Changing a minibinder for a ferredoxin-type domain

The target is a 2Fe-2S ferredoxin-type domain-containing protein from Acidobacteriota.

Target sequence: MNLTNLEDILEPFNRLIQINIQDETVSVPENNYLLRCLQFLKLEAISMGDFCWNGNCANCQVWVITDNGEKPVLSCRTRVQEGMKISRMSDTLKAIFIKPAP

Starting binder sequence: SLKKLEKQVRKIMARKIKKVYEKYKDSLDTPEGRKFAIWQLRNQQNNIEQELAESKNPLLKKLAKKMKKEFRGSKLFKKALKALKNA

All structures and binding effects here are computed estimates, untested by experiment.

1. Q: Assume E32M+Q50R is introduced into the starting binder. Is binding predicted to drop? A: No, it is predicted to rise. Both changes lie in helix 2. M32 brushes target F40, where glutamate had no lasting contact. R50 still rests against target W53 and N54, but loses glutamine's hydrogen bond to the W53 backbone and approaches the like-charged target R36. Binder Q40 gains a hydrogen bond to the backbone of target E11, which may help. This mutant becomes the best design so far.

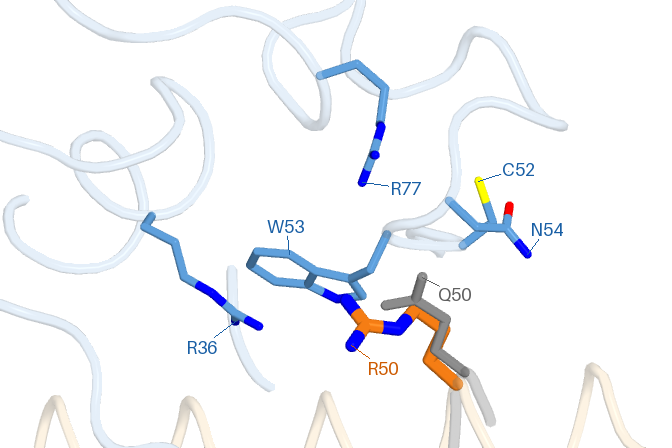
Q50R near target R36, W53, N54 and R77, with the old side chain gray, the new one orange and target residues blue. Here and below, any dashes link polar atoms that lie close in one sampled model; the description keeps to bonds found in a majority of the models.

2. Q: Tighter or looser predicted binding after N46Q+N47D? A: Much looser. In helix 2, N46 hydrogen-bonds to target Q39 and the backbone of target S47, while the longer glutamine keeps only the contact with target W53. N47 hydrogen-bonds to target R36, and aspartate, despite its complementary charge, merely grazes target L6. The lost bonds probably contribute, and both asparagines stay.

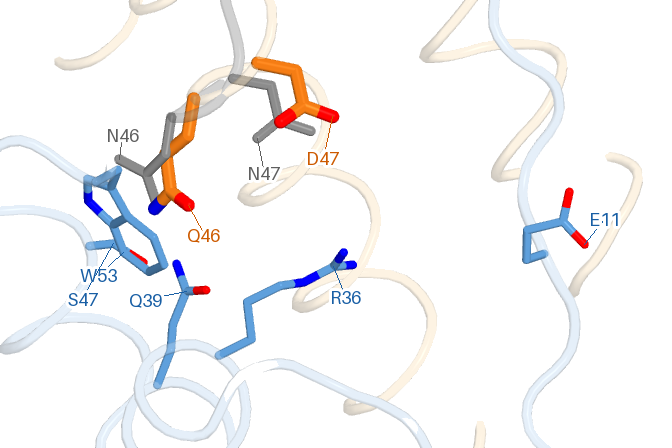
N46Q+N47D with target E11, R36, Q39, S47 and W53.

3. Q: Is binding predicted to be lost with F36M+N46F? A: Yes, it declines sharply, and the binder cannot be placed reliably. In the best design so far, F36 of helix 2 lies against the hydrophobic target residues F13, L16 and F40. A phenylalanine side chain at 46 cannot supply asparagine's hydrogen bonds, a plausible cause, though the changes cannot be separated. Neither is kept.

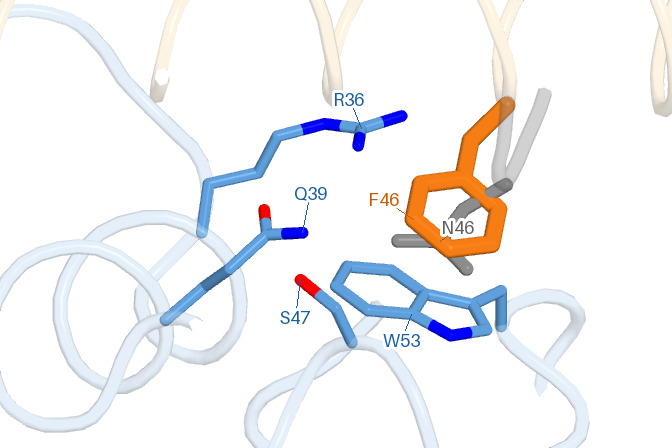
N46F with target R36, Q39, S47 and W53.

4. Q: Assume R42Q+N47E is introduced. Is binding predicted to drop? A: Yes, it is. In helix 2, glutamine at 42 still touches target S47 but lacks the charge for arginine's salt bridge to target E44. E47 gives up the hydrogen bond to target R36 and finds no regular partner. Binder Q40 also loses its hold on target E11. Any of these losses could matter, and the mutant is discarded.

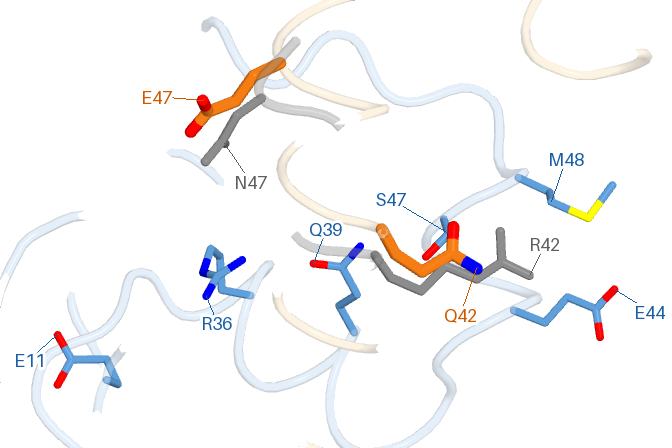
R42Q+N47E with target E11, R36, Q39, E44, S47 and M48.

5. Q: Tighter or looser predicted binding after W39M+I48V? A: Far looser. W39, in helix 2, spreads across target E11, P29, N32, R36, Q39, F40 and L43 and hydrogen-bonds to the R36 backbone. Methionine reaches only Q39, F40 and L43. Further along the helix, the smaller V48 only skims target L6, where isoleucine sat firmly, and the binder shifts position. Losing tryptophan's broad ring is the likelier cause. Neither change is kept.

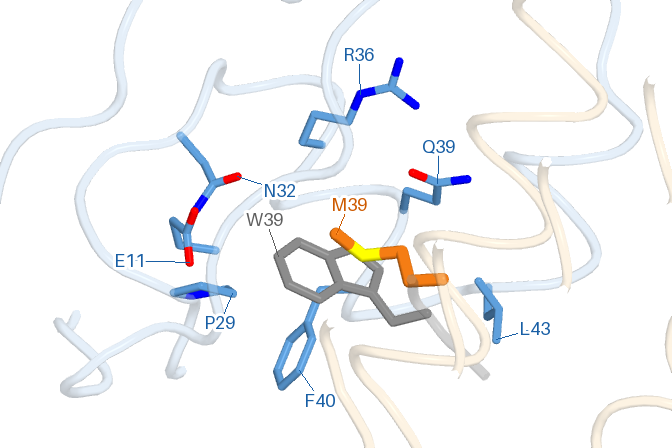
W39M with target E11, P29, N32, R36, Q39, F40 and L43.

6. Q: Is binding predicted to be lost with K23D+N43D? A: Yes, it falls steeply, and no dependable bound arrangement emerges. K23, in helix 1, had leaned on target L10. N43, in helix 2, had hydrogen-bonded to target R36 and touched target E11. Aspartate at 43 might be repelled by E11, and at 23 it offers little carbon surface to a leucine, but both explanations are guesses. The mutant is set aside.

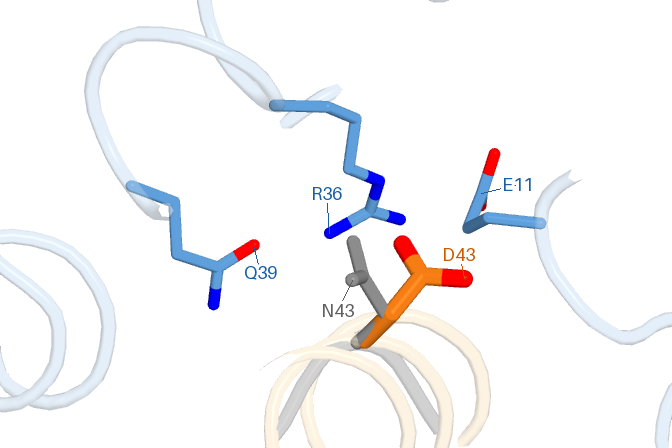
N43D, overlaid on the earlier design's bound position, with target E11, R36 and Q39.

7. Q: Assume L59Y+F71L is introduced. Is binding predicted to drop? A: No, it is predicted to rise. Both positions lie in helix 3, and neither touches the target consistently, before or after. Binder N43 even loses its contact with target E11. The contacts do not explain the gain, which might come from how the binder's own helices fit together. This becomes the best design so far.

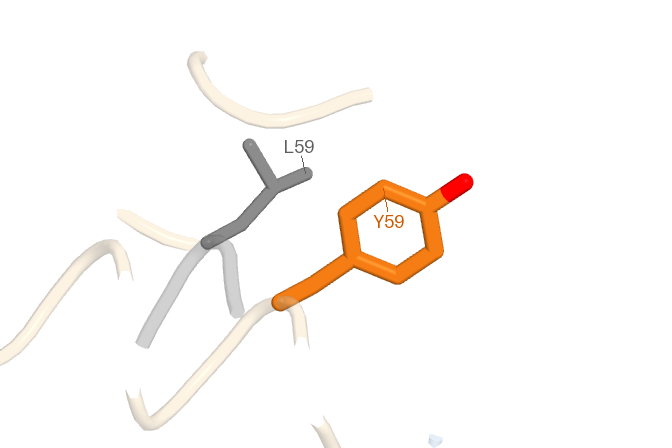
L59Y, with no target residue near enough to draw.

8. Q: Tighter or looser predicted binding after Q45L+L60E? A: Looser by a wide margin. Q45, in helix 2, lightly touches target S47, and leucine does not. L60, in helix 3, rests on target M1, while glutamate only brushes M1 and L3. Binder R42 also loses its salt bridge to target E44, and binder N46 its bond to the target S47 backbone. That wider disturbance may matter more than either local loss. Neither change is kept.

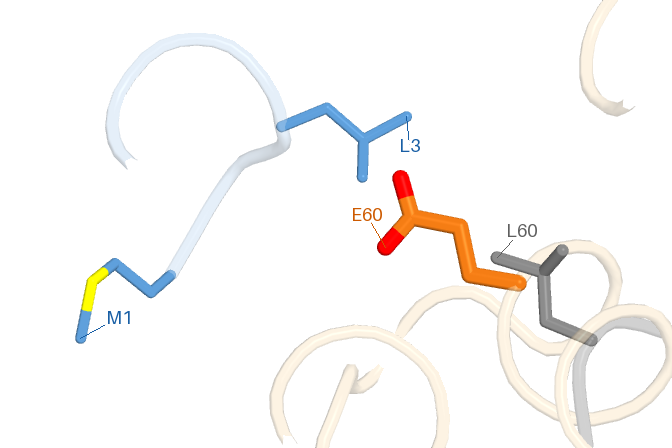
L60E with target M1 and L3.

9. Q: Is binding predicted to be lost with K23E+F77L? A: No, it is predicted to improve. E23 lies against target L10 as lysine did, so this contact seems to depend on the side chain's carbon stem more than its charge. Position 77, in helix 4, has no regular target contact with either residue. The contacts offer no clear reason for the gain. Both changes join the best design so far.

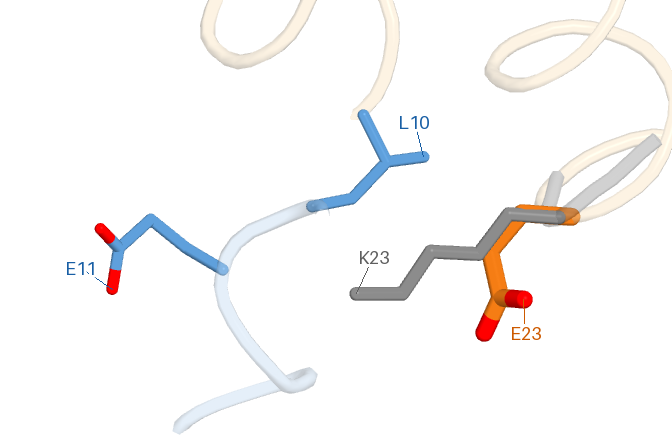
K23E with target L10 and E11.

10. Q: Assume Q8K+N46Q is introduced. Is binding predicted to drop? A: Yes, steeply. K8, in helix 1, settles against target L3, where glutamine only grazed target M1. Q46 again stays on target W53 while losing the hydrogen bonds to target Q39 and S47. The same loss in mutant 2 suggests that glutamine's extra carbon puts its amide out of register. The mutant is discarded.

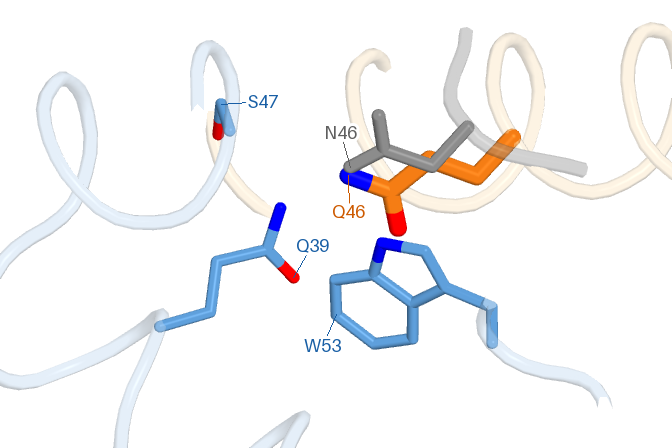
N46Q with target Q39, S47 and W53.

11. Q: Tighter or looser predicted binding after E23V+L60Q? A: Neither, really. V23 keeps the contact with target L10 and adds target P12, while Q60 has only a faint touch on target M1 and L3. A gain may offset a loss, or both positions may be tolerant. Either way, loosening the M1 contact seems insufficient to explain mutant 8. The best design so far stands.

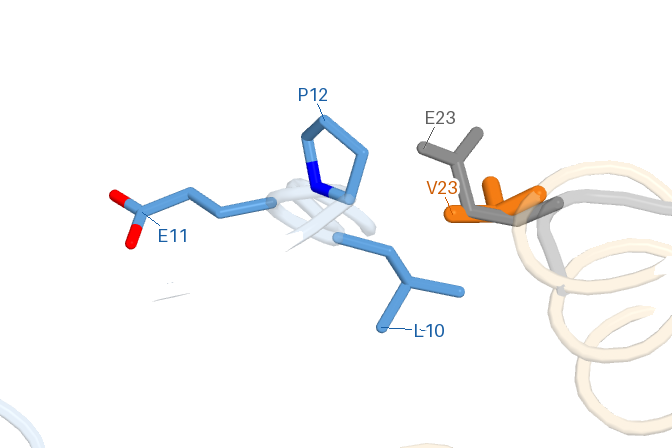
E23V with target L10, E11 and P12.

12. Q: Is binding predicted to be lost with W39D+Q40K? A: Yes, it declines heavily, leaving the binder's placement uncertain. A small, charged aspartate cannot cover tryptophan's patch, which includes target P29, F40 and L43. Lysine replaces the neighboring Q40, which had touched target L10 and hydrogen-bonded to the backbone of target E11. Together with mutant 5, this points to W39 as an anchor, though it is never changed alone. Both original residues stay.

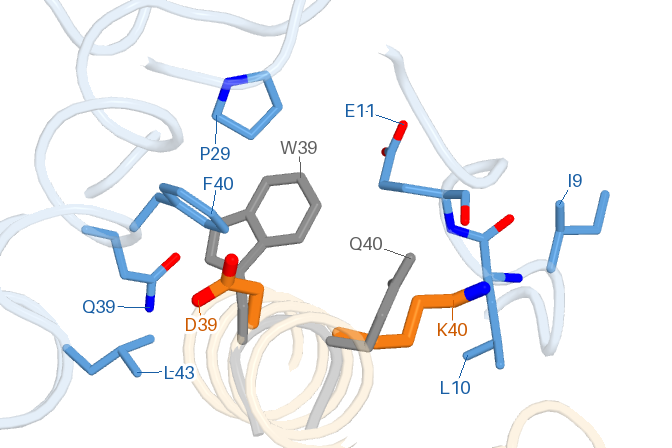
W39D+Q40K, overlaid on the earlier design's bound position, with target L10, E11, P29, Q39, F40 and L43.

13. Q: Assume F36E+R42N is introduced. Is binding predicted to drop? A: Yes, by a lot. E36 keeps target F13 but loses target F40. N42 hydrogen-bonds to target S47 but gives up the salt bridge to target E44. Binder R72, in helix 3, also loses its hydrogen bonds to the backbone of target S47, M48 and G49. The damage around E44 to G49 is a plausible cause, echoing mutant 4. Neither change is kept.

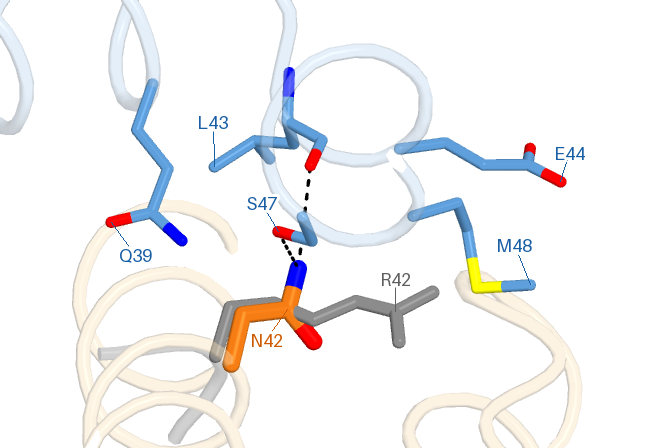
R42N with target Q39, L43, E44, S47 and M48.

14. Q: Tighter or looser predicted binding after Q40R+Q44L? A: Much looser. In helix 2, R40 keeps the contact with target L10 and the hydrogen bond to target E11's backbone, but no longer nestles against E11. L44, although hydrophobic, makes less contact with L10 than glutamine did. In helix 1, R15 gains a salt bridge to target E7, but K16 and K19 lose target D8, and E23 loses L10. This target loop seems to fit less well, and the mutant is dropped.

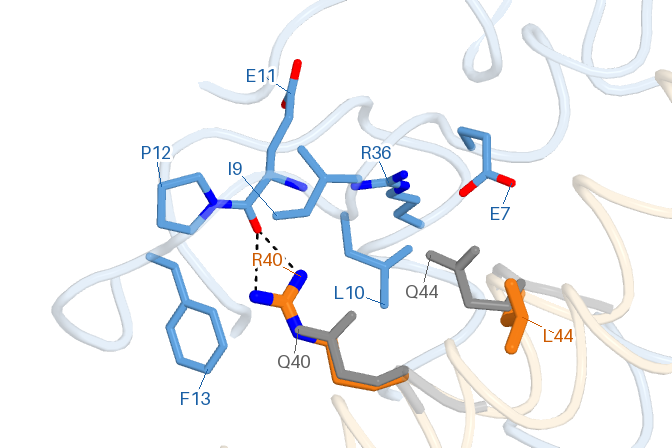
Q40R+Q44L with target E7, I9, L10, E11, P12, F13 and R36.

15. Q: Is binding predicted to be lost with F36K+Y59K? A: No, it is roughly preserved. K36 touches target F13 but not F40, and position 59 stays clear of the target. Binder M32 now meets target F40, and binder W39 meets target F13, perhaps compensating. Similar rearrangements occur in mutant 13, so losing the ring at 36 is unlikely to explain that decline alone. The best design so far is unchanged.

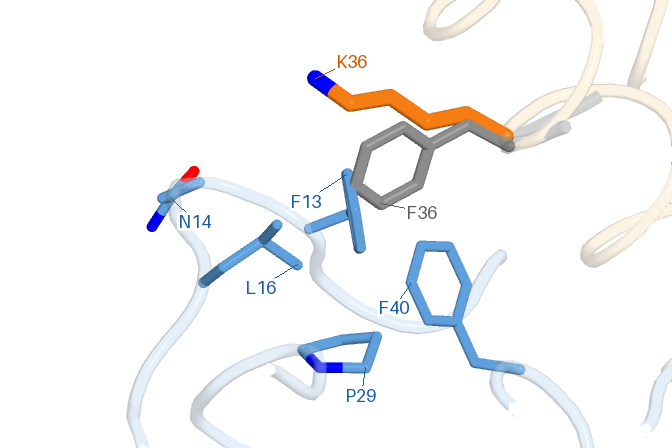
F36K with target F13, N14, L16, P29 and F40.

16. Q: Assume F36M+L77M is introduced. Is binding predicted to drop? A: Yes, it is. M36 retains both target F13 and F40, and M77 stays away from the target as leucine did. Binder K19 loses its contact with target D8, but that also happens in mutants 11 and 15 with no predicted decline. The contacts leave this result unexplained, and the mutant is not kept.

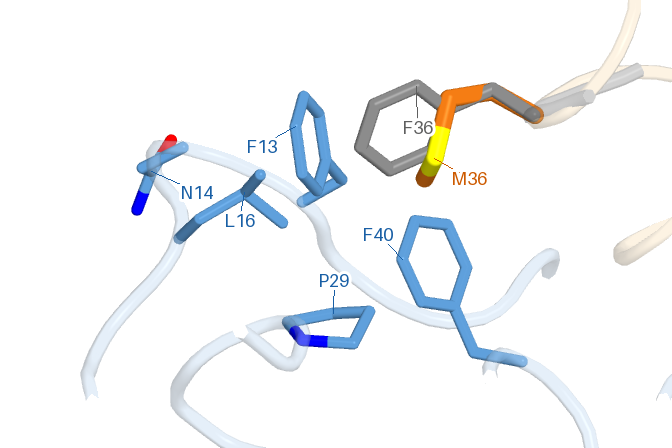
F36M with target F13, N14, L16, P29 and F40.

The best design overall is mutant 9, carrying K23E+E32M+Q50R+L59Y+F71L+F77L. It is predicted to bind far better than the starting binder, with a confidently modeled interface.

Final binder sequence: SLKKLEKQVRKIMARKIKKVYEEYKDSLDTPMGRKFAIWQLRNQQNNIERELAESKNPYLKKLAKKMKKELRGSKLLKKALKALKNA

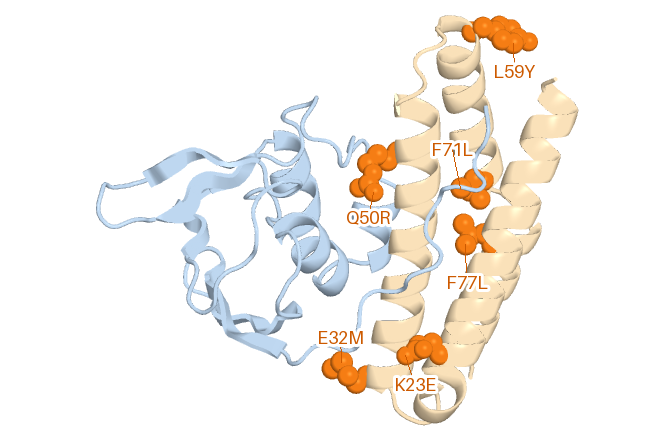
The final complex, with the target pale blue, the binder pale orange and side chains that differ from the start as orange spheres.

What does this target want from a binder? Since changes come in pairs, single positions are judged by inference. The predictions favor helix 2 as the main contact, with a large aromatic, W39, covering the target patch from P29 to L43. Around it they favor short, neutral amides: N43 for target R36, N46 for target Q39 and S47, and asparagine at 47. They also favor long, positive side chains, with R42 pairing with target E44 and R72 reaching the target backbone from S47 to G49. Binder Q40 and Q44 suit the target loop at L10 and E11, while binder R15 and K16 pair with target D8.

Binder positions 23, 36 and 60 appear more forgiving, though only some replacements hold up, and the gains involving 59, 71 and 77 come without direct target contact. The predictions argue against shrinking W39, enlarging N46, neutralizing R42, replacing Q40 and Q44 together, or putting acids at 43 or 47 simply because target R36 is nearby.